# Side-chain substitutions in a minibinder against a GNAT family acetyltransferase

The target is an acetyltransferase (GNAT) family protein from *Salinimicrobium marinum*.

Target sequence: MMLEVIQENLRAIRVYERIGFKISRKLKSFQGKIVPGNEKFRLEKVPFEEVIEKSSLYDEFYSWDNSGATIKRSEEIYQTFLVRNHEGRAAGYFVINPDIGYVAQLELINGPAGVVFNGLAKISPEVRLNNIYEGRTDLIDVLLKNGLVNTVNQYEMEMAV

Starting binder: MMSEEEEKRLEELNGRFKVKLTAKNIKKWEKFMKKLAKMAEEDPDIKVVYLVIDEVLKKALKQ

All structures and changes in binding described here are computational predictions, not experimental observations.

## The helical face and the strand edge

The first mutant is D45E. Asp45, in the binder's third helix, forms a salt bridge with target Arg11 and packs against target Val15. The substitution is expected to hurt, so the starting design remains the incumbent, the best design so far. Glu45 keeps the Val15 contact but pairs with target Arg18 instead, and binder Leu13 also loses touch with Arg11. Since the charge is the same, the shorter reach of aspartate probably matters.

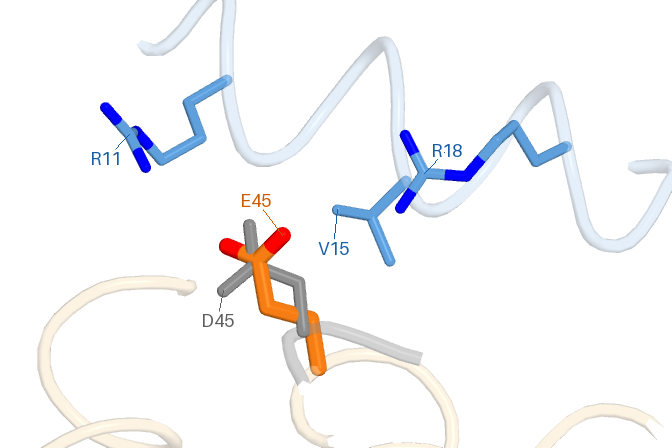
D45E beside target Arg11, Val15 and Arg18, with the old side chain in gray, the new one in orange and target residues in blue. Dashes in these pictures mark polar contacts in a single prediction; a bond that most other predictions lack is treated as absent in the text.

K18L alters the binder's strand, where Lys18 makes a backbone hydrogen bond with target Met2 and rests on target Trp64. Predicted binding is essentially unchanged, and the incumbent stays. Leu18 still meets Trp64, though the backbone bond is absent. Leucine may simply stand in for the hydrocarbon stem of lysine.

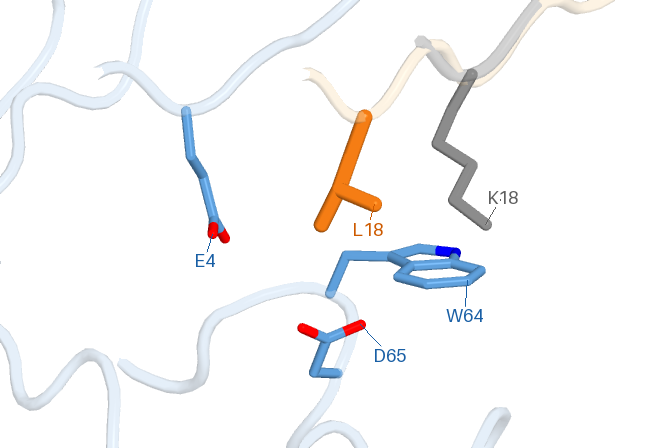
K18L near target Glu4, Trp64 and Asp65, with the old binder laid onto the new pose.

On the same strand, R16Y replaces an arginine that pairs through its backbone with target Glu4 and forms a salt bridge with target Asp65. The mutant ranks about level and is not kept. The tyrosine preserves the backbone pairing without the salt bridge, which suggests that this charge pair is dispensable.

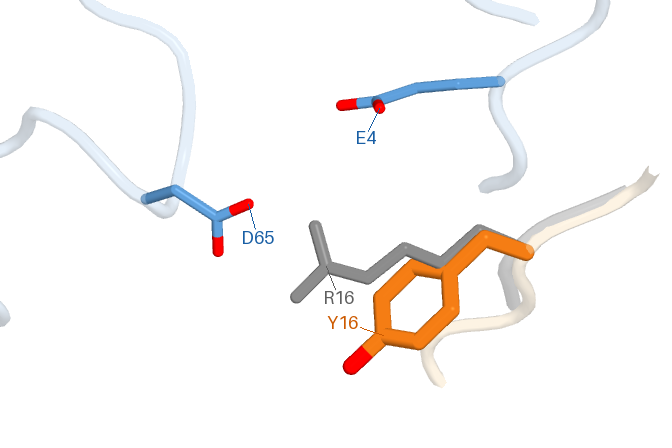
R16Y with target Glu4 and Asp65.

R9K changes a residue of the binder's first helix that lies close to the like charge of target Arg11. It comes out behind in the prediction. Lys9 is just as positive and also sits near Arg11, while binder Lys18 gains a salt bridge to target Asp65. These contacts do not explain the loss.

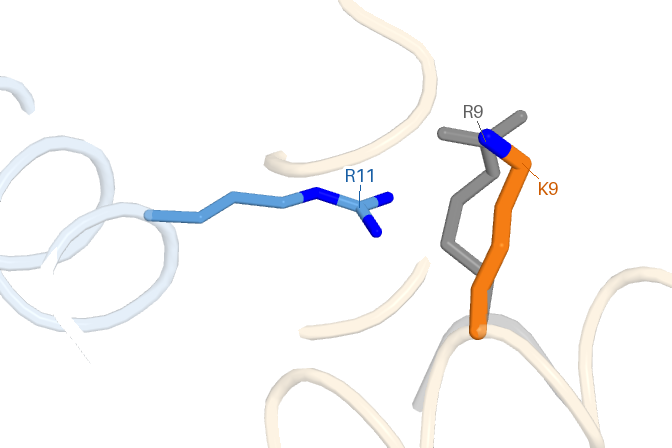
R9K next to target Arg11.

K18F places an aromatic ring where lysine bonds to the backbone of target Met2 and leans on Trp64. Predicted binding is improved, and this mutant becomes the incumbent. Phe18 retains the backbone bond and packs on target Glu4 as well as Trp64. A broad, flat ring plausibly covers this surface better than either lysine or leucine.

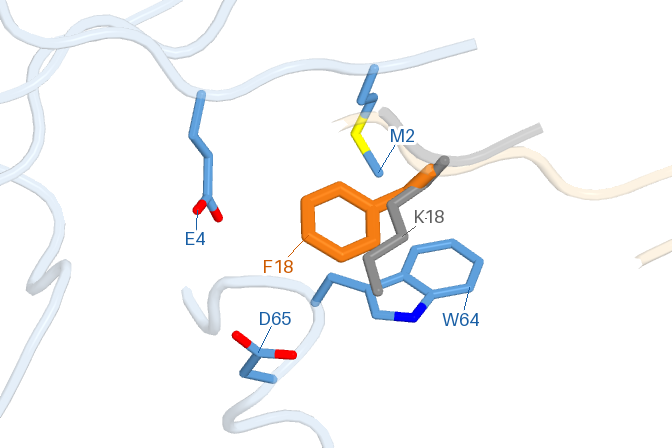
K18F among target Met2, Glu4, Trp64 and Asp65.

## The target's termini and the neighboring strand contacts

W29I+L57I changes two helices of the binder. Trp29, in the second, packs on target Met1, Met159 and Val161, and Leu57, in the third, touches Met1. The pair ranks higher and is carried forward as the new incumbent. Ile29 touches only Val161, and Ile57 has no persistent contact with the target. Meanwhile, binder Phe32 reaches Met1 and Phe18 extends to target Asp65, although binder Arg16 loses a salt bridge to target Glu4. Removing the bulky indole may let neighboring residues settle, but neither substitution is tested alone, so neither can take the credit.

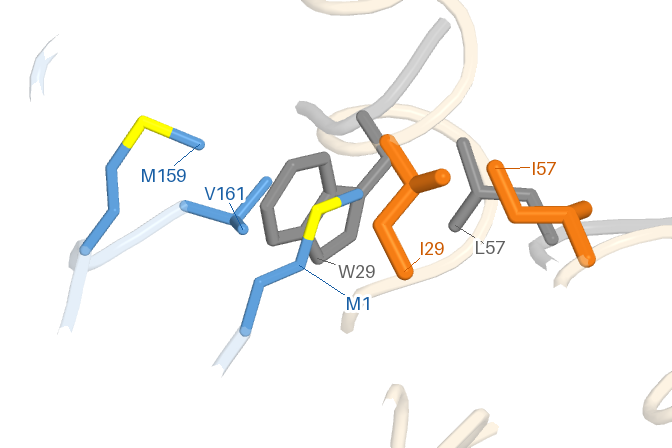
W29I+L57I with target Met1, Met159 and Val161.

F18L removes the ring that now lies against target Glu4, Trp64 and Asp65, at the position bonded to the Met2 backbone. The mutant ranks lower. Leu18 keeps that bond and packs on Met2 and Trp64, but no longer covers Glu4 or Asp65. This supports the idea that the ring's breadth is what distinguishes phenylalanine here.

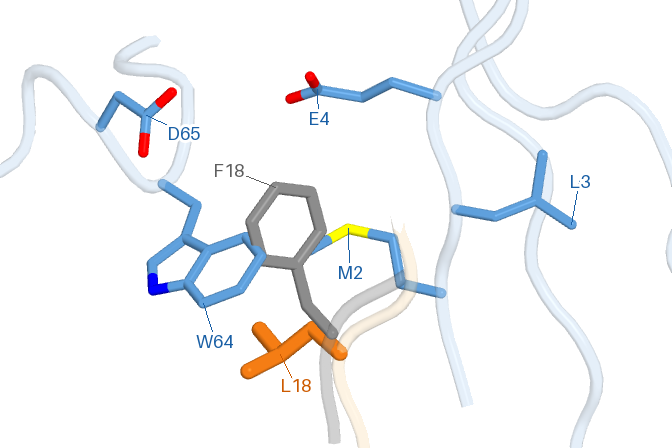
F18L with target Met2, Leu3, Glu4, Trp64 and Asp65.

F17Y adds a hydroxyl to the adjacent strand residue, which packs among target Leu3, Tyr16 and Phe21. Predicted binding is reduced. Binder Tyr17 forms a hydrogen bond with target Tyr16 and still touches Leu3, but loses Phe21. The new bond apparently fails to repay the cost of fitting a polar group into a largely hydrophobic site.

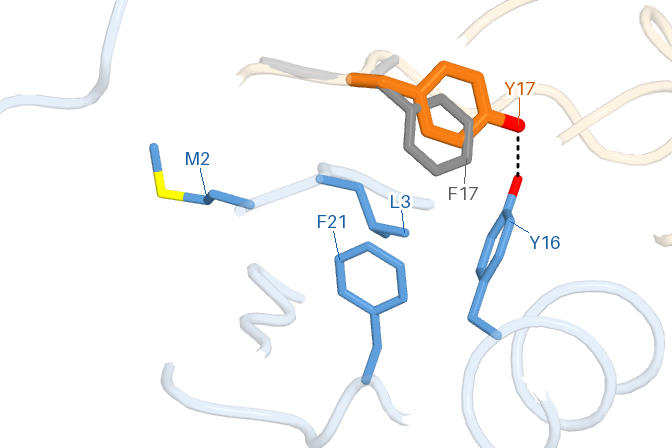
F17Y with target Met2, Leu3, Tyr16 and Phe21.

## The binder's first loop and second helix

N14L+M39D involves two residues with only glancing contacts. Asn14, in the loop before the binder's strand, brushes target Glu4, Val5, Ile6, Asn9 and Tyr16, while Met39, in the second helix, grazes target Arg18 and Ile19. The mutant falls far behind in the prediction. Leu14 only skims Asn9 and Tyr16, and Asp39 makes no lasting contact despite the positive Arg18 nearby. The cause may lie within the binder, since asparagine often suits turns and aspartate is poor at sustaining helices.

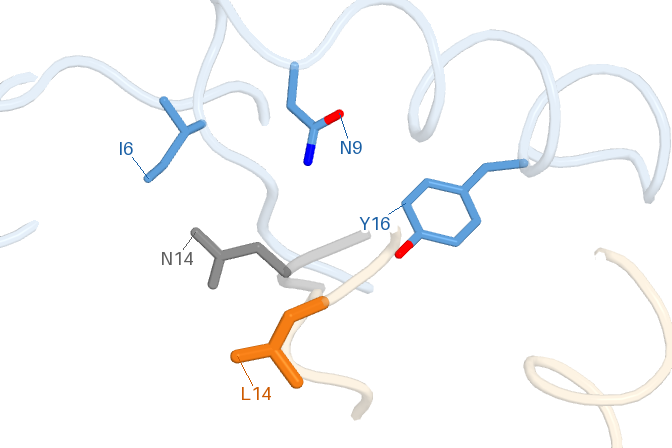
The N14L substitution of this pair, with target Ile6, Asn9 and Tyr16.

F32L shrinks a second-helix residue that spans target Met1, Ile19 and Met159. The prediction shows no appreciable change, and the incumbent is retained. Leu32 holds on to Met159 alone, while binder Asn25 picks up target Val161. A smaller hydrophobic side chain seems adequate here.

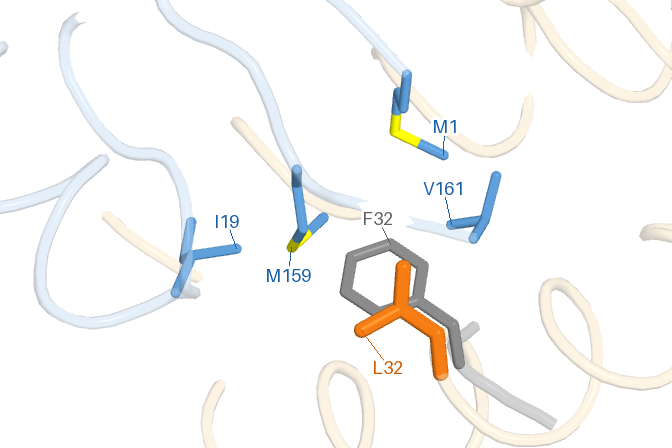
F32L with target Met1, Ile19, Met159 and Val161.

N14L by itself replaces the loop asparagine that lightly touches target Glu4 through Ile6, Asn9 and Tyr16. It is expected to hurt. Leu14 makes only faint contact with Glu4 and Tyr16, so the contacts explain little, and a disturbed loop conformation remains a possible cause. The loss is smaller than with N14L+M39D, implying that M39D adds a penalty in that pair.

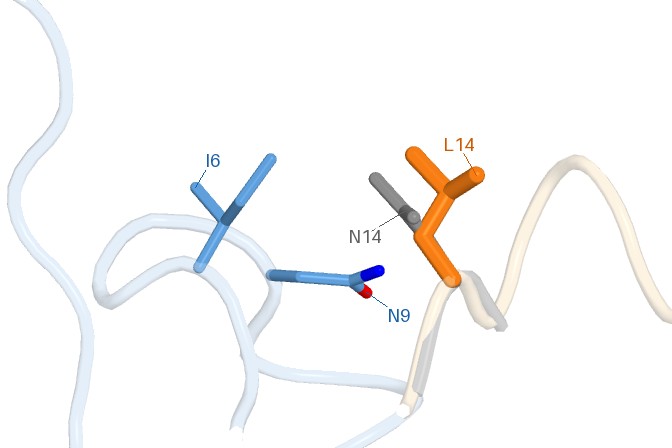
N14L with target Ile6 and Asn9.

## Helix packing and the hydrophobic center

D45T+I46V alters neighbors in the binder's third helix: Asp45, which pairs with target Arg11 and touches Val15, and Ile46, which rests on target Ile19. This mutant ranks below the incumbent. Thr45 and Val46 maintain the packing, and binder Met39 gains contact with target Arg18 and Ile19, but the salt bridge is gone. Its loss is a likely contributor, as in D45E, although the effect of I46V cannot be separated.

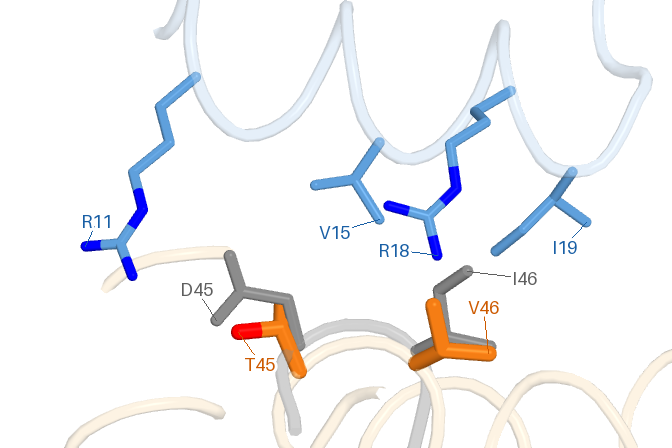
D45T+I46V with target Arg11, Val15, Arg18 and Ile19.

I29S puts a small polar residue in place of the binder isoleucine that contacts target Val161. Predicted binding is sharply reduced. The mutant cannot be placed reliably on the target, so its contacts are unknown. With both tryptophan and isoleucine accommodated, the position probably needs hydrophobic bulk, whether for the interface or for the binder's own fold.

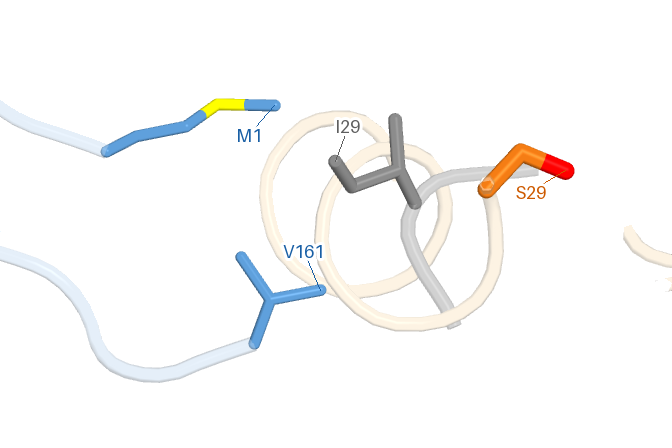
I29S near target Met1 and Val161, with the mutant laid onto the earlier design's pose.

F18L+V49M combines removal of the ring on target Glu4, Trp64 and Asp65 with lengthening of Val49, a third-helix residue set against target Tyr16 and Ile19. The pair ranks far lower. Leu18 keeps its backbone bond to Met2 but packs only on Trp64, while Met49 has the same partners as valine. F18L alone costs less, so methionine probably adds to the loss, perhaps by crowding a snug site.

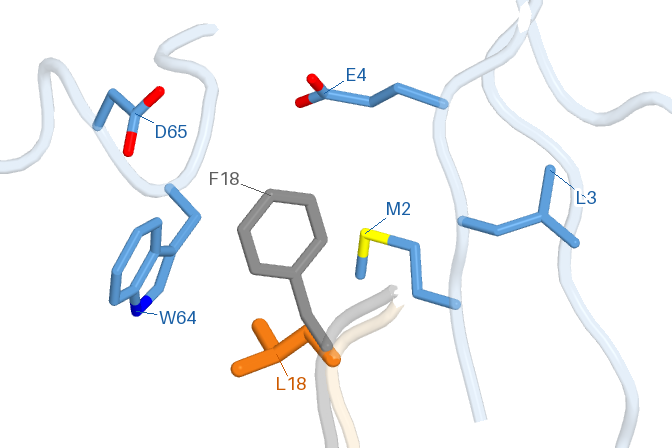
The F18L substitution of this pair, with target Met2, Leu3, Glu4, Trp64 and Asp65.

K20Y+V49F introduces rings at binder Lys20, a loop residue touching target Trp64, and at Val49, against target Tyr16 and Ile19. The combination is expected to hurt badly. Tyr20 stays on Trp64, and Phe49 additionally reaches target Phe21. However, binder Phe17 loses Phe21, and binder Gly15 loses its backbone hydrogen bond to target Tyr16. The ring at 49 may displace these neighbors, consistent with crowding, though K20Y could share responsibility.

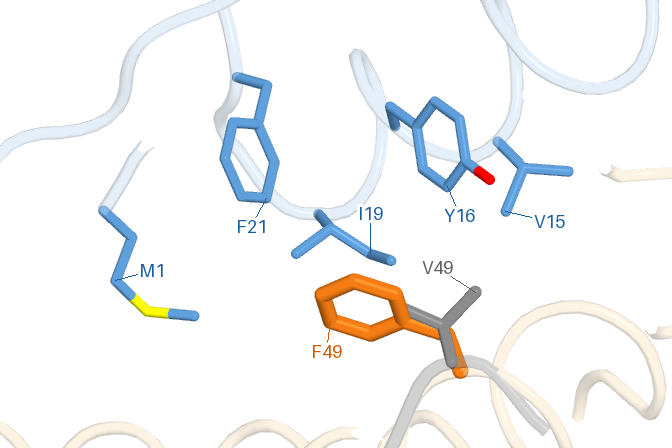
The V49F substitution of this pair, with target Met1, Val15, Tyr16, Ile19 and Phe21.

In L13F+I57M, the first-helix residue Leu13 starts out packed on target Arg11 and Ala12, with backbone hydrogen bonds to target Asn9 and Tyr16, whereas Ile57 has no regular partner on the target. The mutant comes out behind in the prediction. Phe13 packs on Ala12, Val15 and Tyr16 without either hydrogen bond, Met57 remains out of steady contact, and binder Phe18 loses target Asp65. Binder Asn14 gains a bond to Asn9. The larger ring may shift the end of the helix, but its effect is not isolated.

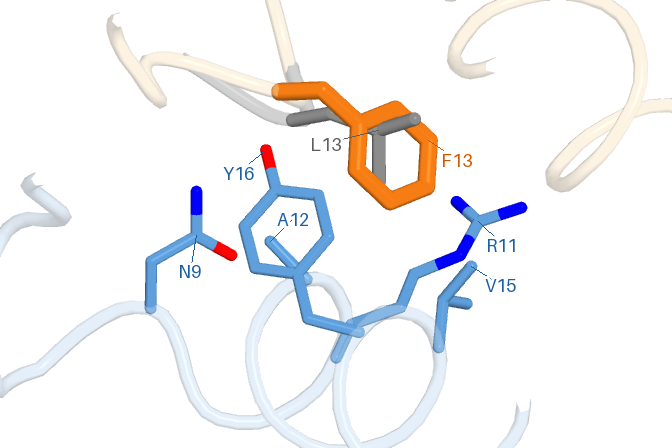
The L13F substitution of this pair, with target Asn9, Arg11, Ala12, Val15 and Tyr16.

F17L removes the binder's ring from among target Leu3, Tyr16 and Phe21. It ranks much lower. Leu17 still touches Leu3 and Phe21 but no longer reaches Tyr16. Taken with F17Y, this suggests a site that needs a full aromatic ring without a polar tip.

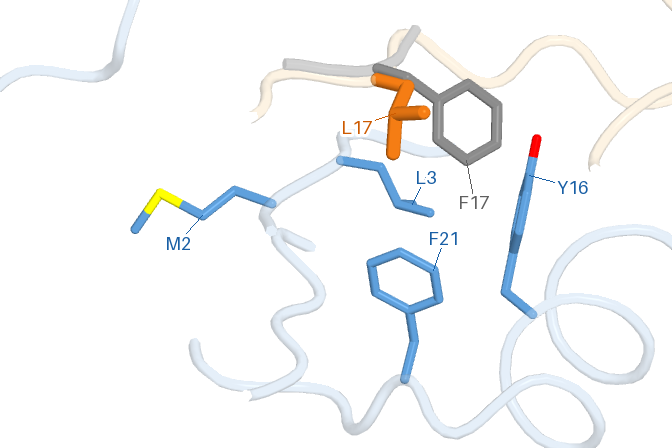
F17L with target Met2, Leu3, Tyr16 and Phe21.

## The interface as a whole

The best design carries K18F+W29I+L57I. It ranks far above the starting binder, and its interface is predicted with confidence.

Final binder: MMSEEEEKRLEELNGRFFVKLTAKNIKKIEKFMKKLAKMAEEDPDIKVVYLVIDEVIKKALKQ

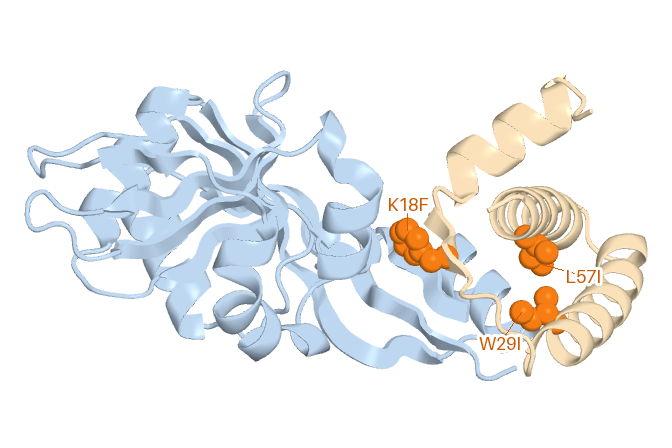
The whole final complex, with the target in pale blue, the binder in pale orange and side chains that differ from the start as orange spheres.

The predictions favor a binder strand that pairs with the backbone of target Met2 and Glu4 and carries adjacent phenylalanines. Phe17 fills the site formed by target Leu3, Tyr16 and Phe21, while Phe18 covers target Glu4, Trp64 and Asp65. Leucine is poorer at both positions, as is tyrosine at 17.

On the target's helix, the predictions favor a short acidic residue at binder position 45 facing Arg11, and a compact valine at 49 against Tyr16 and Ile19. Near the target's termini, binder position 29 appears to need a hydrophobic side chain, with isoleucine in the best design, while 32 accepts phenylalanine or leucine. The binder's Arg16 can give way to tyrosine at little predicted cost, but its Arg9 and Asn14 are best retained.

Serine at binder position 29 is to be avoided. On the less certain evidence of paired substitutions, so are larger residues at 13 and 49 and aspartate at 39.